Redesigning a minibinder for a Streptomyces aminoglycoside phosphotransferase

The target is an aminoglycoside phosphotransferase from Streptomyces.

Target sequence: MLSVRLEWLAVEVLDELPSDEARAAVQGLLVDVARRPEWWPQPGGEEVAEVFGALCWVSIVAYLDGVEVRDVGWAG

Starting binder: MKSSKYKKYPGAALFTIPSGNKVLVEYEALEVDPSKKRFLIIQKIYAPSLEVALEFIKSKEFREYREELRKKFGEDTKFVAFVVIKQ

This is the structural model for those sequences.
Amino acid sequence: MLSVRLEWLAVEVLDELPSDEARAAVQGLLVDVARRPEWWPQPGGEEVAEVFGALCWVSIVAYLDGVEVRDVGWAG
Amino acid sequence: MKSSKYKKYPGAALFTIPSGNKVLVEYEALEVDPSKKRFLIIQKIYAPSLEVALEFIKSKEFREYREELRKKFGEDTKFVAFVVIKQ
Repeated sequence: MLSVRLEWLAVEVLDELPSDEARAAVQGLLVDVARRPEWWPQPGGEEVAEVFGALCWVSIVAYLDGVEVRDVGWAG
Repeated sequence: MKSSKYKKYPGAALFTIPSGNKVLVEYEALEVDPSKKRFLIIQKIYAPSLEVALEFIKSKEFREYREELRKKFGEDTKFVAFVVIKQ
């Protein structure tokens, strides 16, 4: 089973995003990342990839069993 | 009333990208768990346009700045960034 990990970041990020629109956009992008392992960097936690939506982005690192989100961005 | 329960450490840096445009990054580093040295860094990226902001976000300079901050605040540091367009 593959997963996208926000861990403790999710607890704080939801409060910091400025709108329901921003939250929905970021969540949608993370769903897309989870469904598209070809977007993931090499597993091992060392390589970082940025993935961009229309008005948001995330930076991720990969492990064999999932993806960890390091950074979230909102441009709206 | 308390507006925040976390200690905050502010900072800023000004960048000039190759196009000559300037991008200002302001941040607050929130100490979310002192016992584990965990910080959440809230960044505001001020740029003259979305195009300039995206150029900066994808740049080596921004990546290196985030790594600099990660070394300062701990390897478990995470970021939330907001673009603010200033015309």

Every structure and binding outcome here is a computed prediction, with nothing measured at the bench.

The first trial makes four mutations, E67→Q/D76→V/K78→W/F79→W. The binder's E67 and K78 form salt bridges with target R70 and E68 respectively, and its D76 sits near that same negative E68. Binder F79, on strand 4, pairs its backbone with target R70 and V72. Would ordering this variant give me a better predicted binder?

Result: No, a worse one, so the starting design remains the current lead. The variant cannot be placed reliably on the target, leaving no new contacts to read. Giving up the salt bridges while adding bulky tryptophans is a plausible cause.

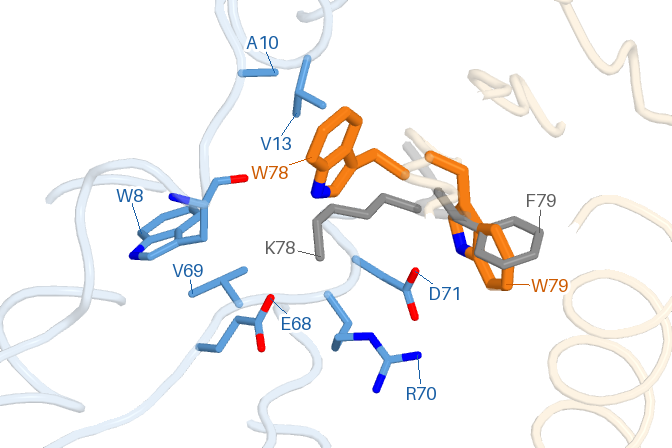
K78→W/F79→W, with old side chains in gray, new ones in orange and target residues, including E68, R70 and D71, in blue. Throughout, dashed lines are the polar contacts of just the one model drawn; the description keeps to bonds found in a majority of the models.

Next comes R38→K/R63→I/K78→M/V83→A. The binder's R38 rests on target W8, its R63 has no lasting partner, its K78 pairs with target E68, and its V83 lies against target W57 and A75. How would these mutations change the predicted interaction?

Result: They likely wouldn't change it, and they are set aside. K38 finds a salt bridge to target E7, while M78 loses the one to E68 but lies along target L9, A10 and R70. I63 grazes target E50, and A83 lets go of target W57. The gains and losses may cancel.

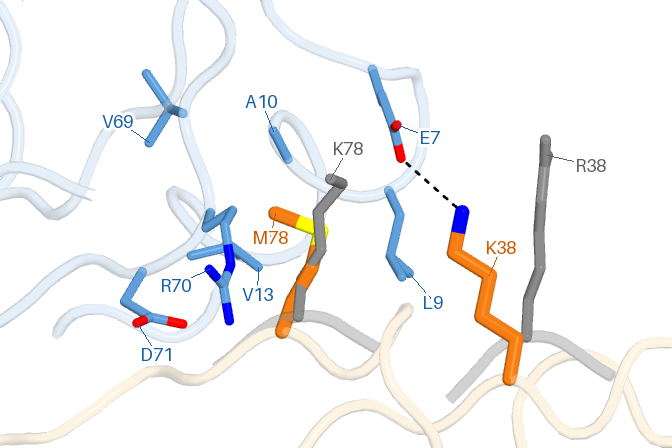
K78→M and R38→K, with target E7, L9, A10 and R70.

In Y6→H/R38→L/R63→H/F82→I, binder positions 38 and 63 change alongside two aromatics. Y6 hydrogen-bonds to target E12 from a loop, and F82 covers target E16, L17 and P18 from strand 4. Could this cost the binder some of its modelled grip?

Result: No, the predicted grip stays as before, as does the current lead. H6 only brushes target E12 and I82 keeps just target P18, while L38 still meets target W8 and H63 finds no partner. The contacts don't explain why this thinner interface does as well.

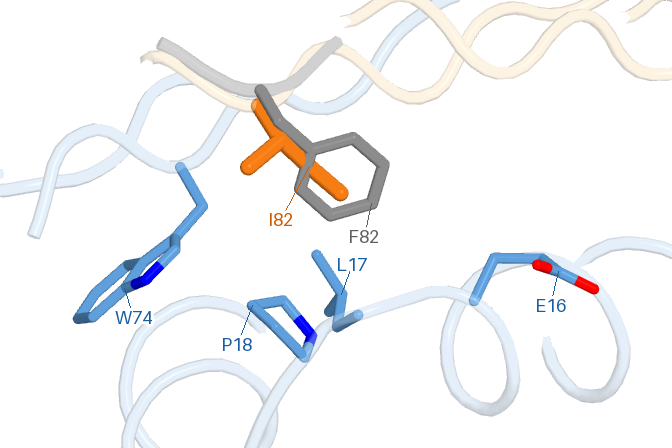
F82→I beside target E16, L17, P18 and W74.

R38→F, alone, puts an aromatic ring on binder strand 3 where arginine leans on target W8. If we swap it in, does the modelled binder hold on any differently?

Result: Not really; the predicted hold is the same, and R38 stays. F38 settles against target L9 instead, perhaps trading one nonpolar contact for another of similar worth.

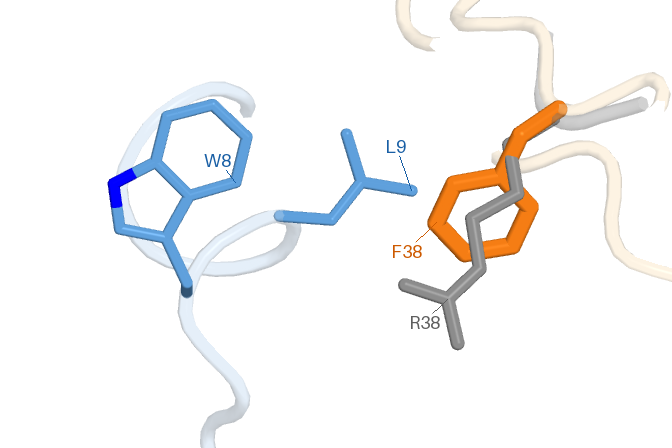
R38→F near target W8 and L9.

K2→H/F79→M changes a binder loop lysine with no regular target contact, plus the strand 4 phenylalanine that lies against target D71. Would ordering this pair give me a better predicted binder than I have now?

Result: Yes, a better one, and it becomes the current lead. H2 reaches target E12. M79 keeps the strand pairing and adds a backbone hydrogen bond to target D71, and neighboring K78 now bonds to the backbone of target V69. Flexible methionine may let the strand seat more closely, though either mutation could be responsible.

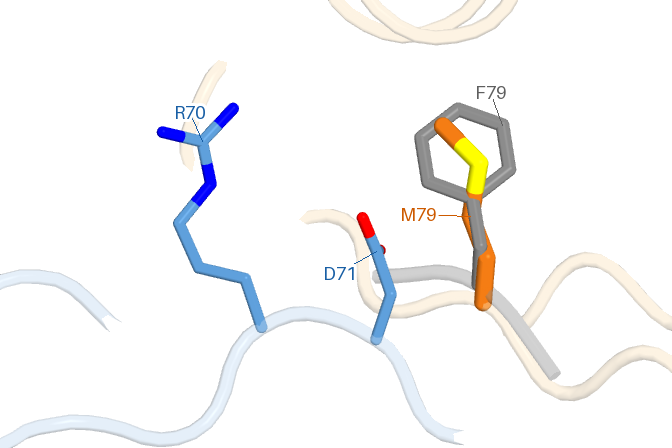
F79→M alongside target R70 and D71.

At the binder's N-terminus, M1 makes only glancing contact with target E16. How would M1→S change the modelled interaction?

Result: It is predicted to strengthen it, and the mutation joins the current lead. S1 hydrogen-bonds to target E16, while binder Y6 and L40 re-engage target E12. A small hydrogen-bond donor probably suits this acidic helix face better than a greasy methionine does.

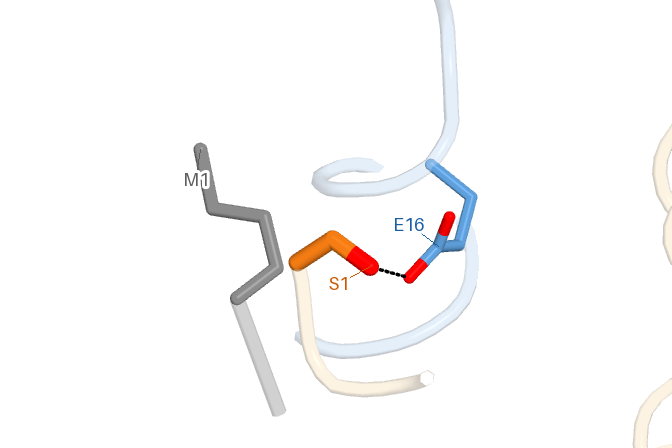
M1→S next to target E16.

I57→V/F82→Y trims a binder helix 1 residue touching target W57 and adds a hydroxyl to the ring now lying against target P18 and W74. Could the pair cost some of the predicted grip?

Result: No, the computed grip tightens, and both mutations carry forward. V57 and Y82 touch the same residues as their predecessors, so the contacts don't account for the gain or say which mutation earns it.

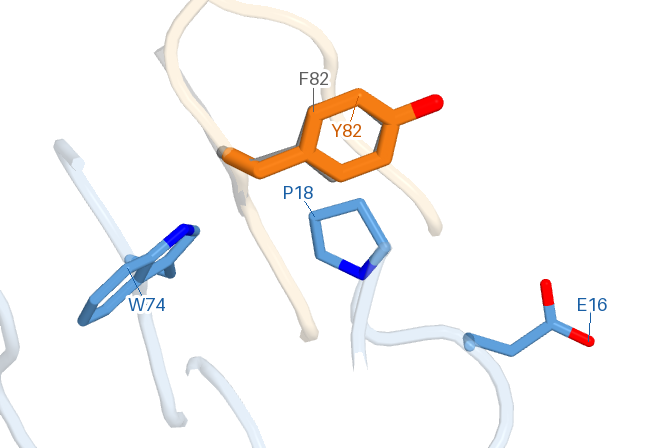
F82→Y among target E16, P18 and W74.

K58→M/K78→Y removes two positive charges from the binder. K58 lies against target F52. K78 now touches target W8 and V13, forms a salt bridge with target E68 and bonds to the backbone of target V69. With this variant swapped in, is the binder expected to hold on differently?

Result: Yes, its predicted hold weakens, and both lysines stay. M58 still meets target F52. Y78 hydrogen-bonds to target E68 but gives up the salt bridge and the V69 bond. A neutral ring may be a poor substitute for a charged tip here.

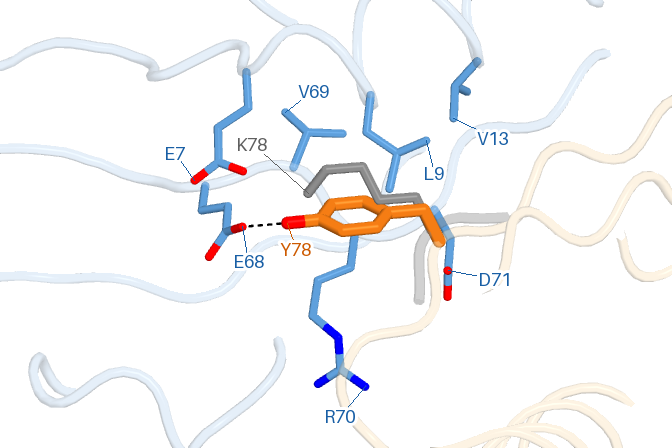
K78→Y with target L9, E68, V69 and R70.

The binder's own R70, on helix 2, forms a salt bridge with target D71 while sitting close to the like-charged target R70. Would ordering the charge reversal R70→E give me a better predicted binder?

Result: No, a worse one, so the arginine is kept. Binder E70 pairs with target R70 but now faces the negative target D71, and binder F62 loses contact with target W57. The repulsion has merely moved, and the outcome suggests that target D71 is the more valuable partner.

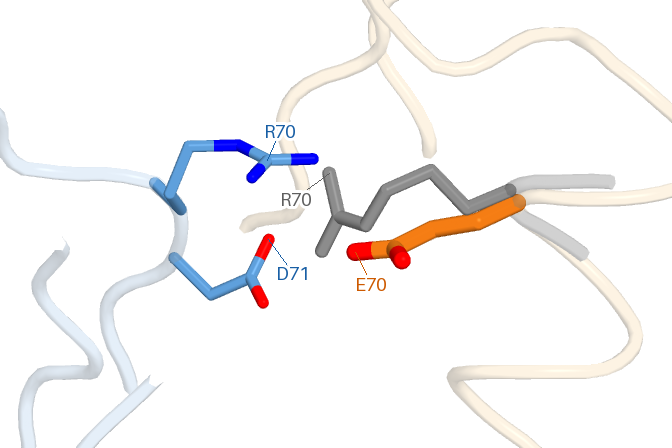
Binder R70→E opposite target R70 and D71.

H2→F/I45→R/K58→R/K78→A spans the interface. The binder's H2, I45 and K58 touch target E12, W57 and F52 respectively, and its K78 bonds to target E68 and V69. How would the set change the computed interaction?

Result: It is predicted to weaken it greatly, and none of it is kept. F2 and R58 retain their partners, but A78 touches only target L9 and R45 scarcely reaches target W57. Binder L50 and F62 also lose nonpolar contacts. Removing the lysine's polar bonds and putting a charge beside a tryptophan may both contribute.

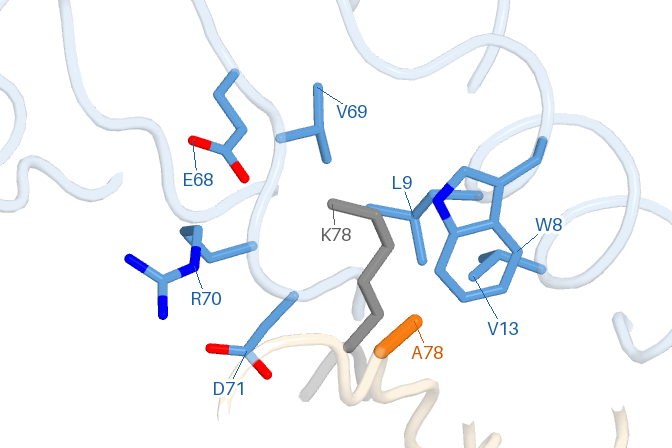
K78→A with target W8, L9, V13, E68 and V69.

R38→Y/V83→Y installs two tyrosines. Binder R38 rests on target W8, while binder V83 pairs its backbone with target W74 and touches target A75. Could this cost the binder some modelled grip?

Result: Yes, the predicted grip loosens, and the current lead stands. Both tyrosines preserve those contacts, but binder I45 slips off target W57 and binder K78 off target V13. The rings may be nudging nearby parts of the interface out of place.

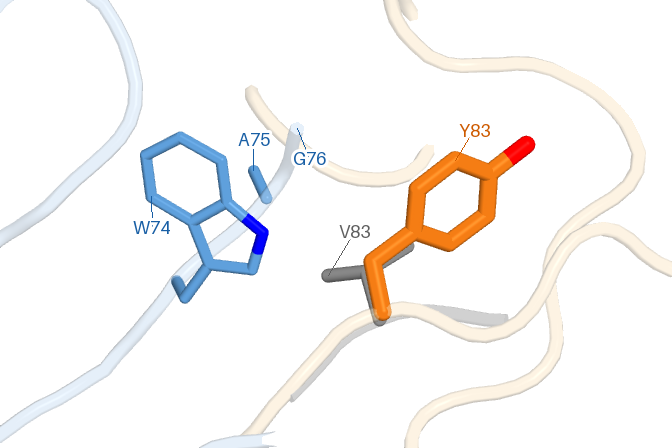
V83→Y beside target W74, A75 and G76.

In the current lead, helix 2 residue E67 only skims target R70. If we swap in E67→S, does the modelled binder hold on any differently?

Result: Not really; the prediction is much as before, and E67 stays. Serine has no consistent contact with the target, which suggests the glutamate contributes little in this design.

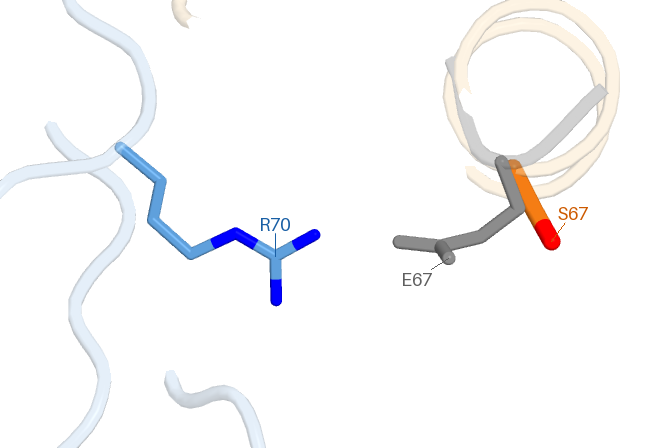
E67→S near target R70.

I42→V shortens a binder strand 3 side chain that sits against target E16. Would ordering it give me a better predicted binder?

Result: No, an equivalent one, so the current lead is unchanged. Valine still reaches target E16, and isoleucine's extra carbon appears dispensable.

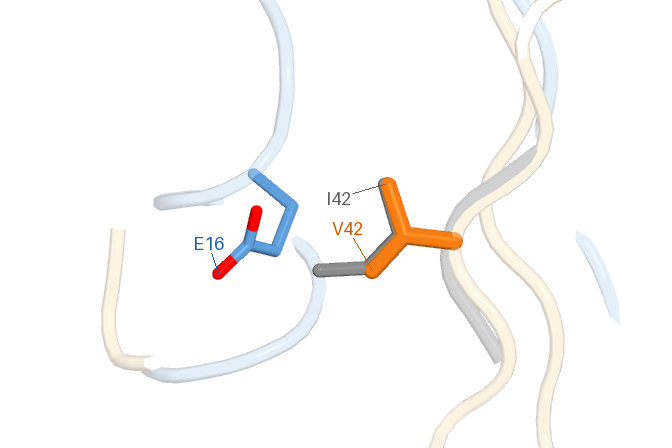
I42→V against target E16.

That mutation returns in I42→V/R66→K/D76→L/K86→R. On binder helix 2, R66 forms salt bridges with target E50 and D71. In the binder's loops, D76 hydrogen-bonds to target W8 but sits near the like-charged target E68, and K86 has no stable contact. How would the combination change the predicted interaction?

Result: It is expected to strengthen it, and all four mutations enter the current lead. K66 keeps the salt bridges, V42 stays on target E16, L76 lightly touches target L9 and R86 remains unengaged. Binder L40 also gains target V13. Relief of the repulsion at position 76 is a reasonable guess, but only I42→V has been tried alone.

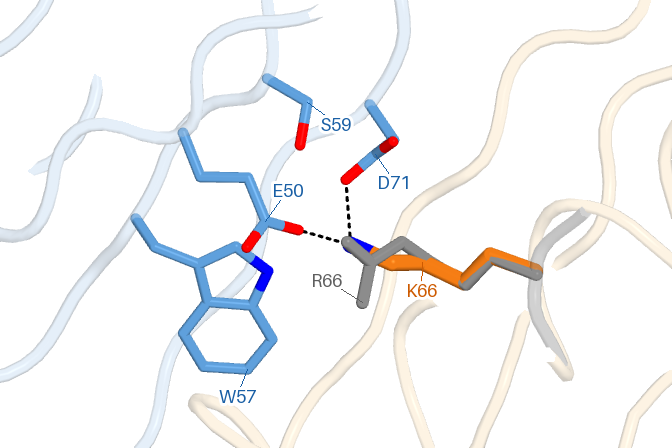
R66→K with target E50, W57, S59 and D71.

Y6→H/T77→W alters two binder loops. Y6 hydrogen-bonds to target E12, and T77 just brushes target R70. Could the pair cost some of the computed grip?

Result: Yes, the predicted grip loosens, and neither mutation is kept. H6 loses steady contact, W77 only skims target E7, A10, V13 and R70, and binder V32 leaves target W8. The tryptophan seems to find no snug site to offset those losses.

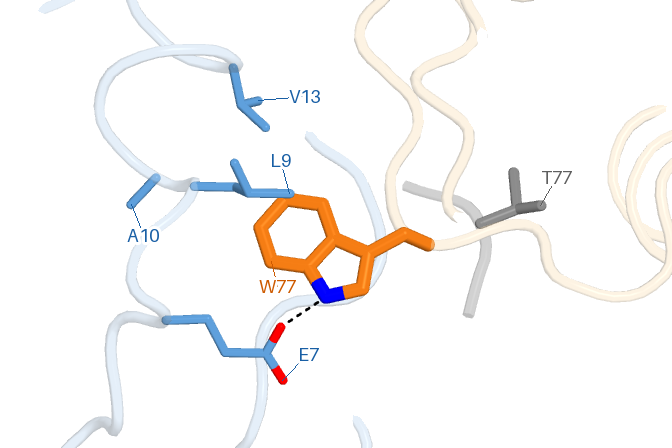
T77→W near target E7, L9, A10 and V13.

S1→R/V42→Y enlarges two binder residues around target E16, which S1 now touches lightly and V42 more fully. If we swap in this variant, is the binder expected to hold on differently?

Result: Yes, it is predicted to lose much of its hold, and the current lead stays. Both new residues only graze target E16, with no salt bridge from the arginine, and binder V32 again loses target W8. There may be too little room for large side chains against this helix.

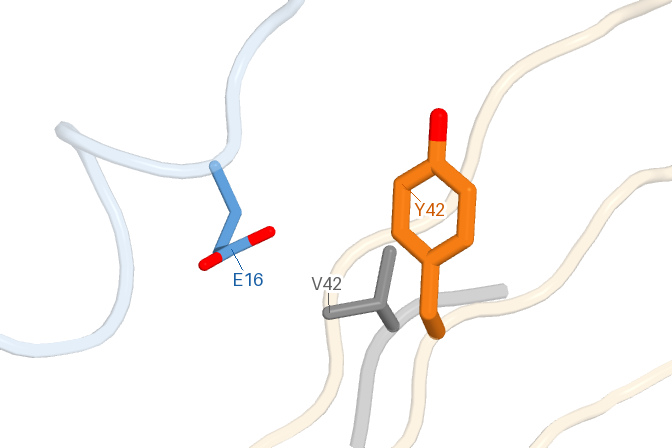
V42→Y beside target E16.

R38→K/L50→F/V57→L/Y82→L reshapes several packing contacts. The binder's R38 meets target W8, its L50 target L55 and A75, its V57 target W57, and its Y82 target P18 and W74. Would ordering it give me a better predicted binder?

Result: No, a far worse one, and it is dropped. K38 and L82 keep their partners and L57 adds target F52, but F50 loses target L55 and binder I45 loses target W57. Bulkier helix 1 residues may shift the fit, though the contacts don't clearly explain so large a fall.

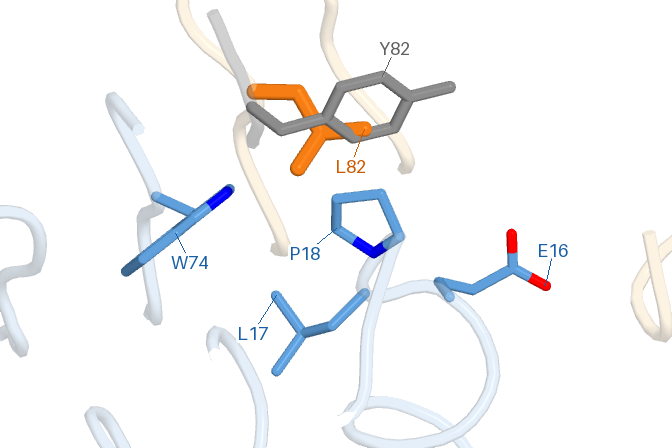
Y82→L among target E16, L17, P18 and W74.

The best design overall carries M1→S/K2→H/I42→V/I57→V/R66→K/D76→L/F79→M/F82→Y/K86→R. Its modelled interface is confident, and it is predicted to bind far better than the starting design.

Final binder: SHSSKYKKYPGAALFTIPSGNKVLVEYEALEVDPSKKRFLIVQKIYAPSLEVALEFVKSKEFREYKEELRKKFGELTKMVAYVVIRQ

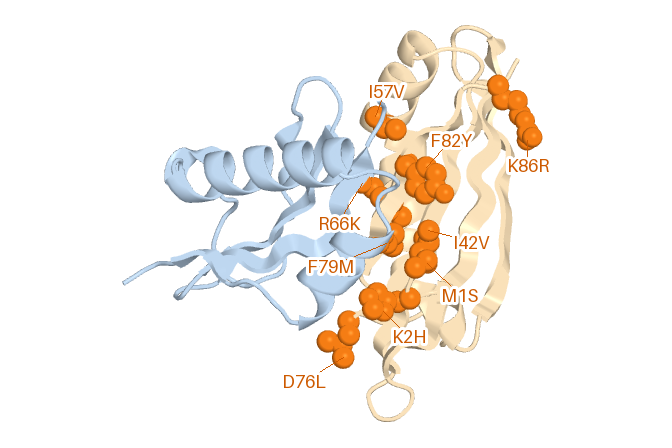
The whole final complex, with the target in pale blue, the binder in pale orange and side chains that differ from the start as orange spheres.

The predictions favor a binder whose strand 4 pairs with the target's strand, joining binder positions 79, 81 and 83 to the backbone of target R70, V72 and W74. The favored side chains are methionine at 79, small nonpolar residues at 80, 81 and 83, and tyrosine at 82 against target P18 and W74. Nearby, the binder's modestly sized I45, L50 and V57 cover target W57, L55 and A75. Variants bringing charge or bulk to those three positions fare much worse, though always in company with other mutations.

The predictions also favor positive residues at binder positions 66, 70 and 78, facing target E50, D71 and E68. The evidence is cleanest at 70, where reversing the charge alone does harm. At 78, variants with an aromatic or alanine fall behind, while one with methionine breaks even. Along the target's acidic helix face at E12 and E16, the preferred binder has serine at 1, histidine at 2, tyrosine at 6 and a compact valine or isoleucine at 42. Binder positions 38 and 67 look tolerant. The changes to be wary of are an acid at binder position 70 and large rings at 42, 77, 78 or 83.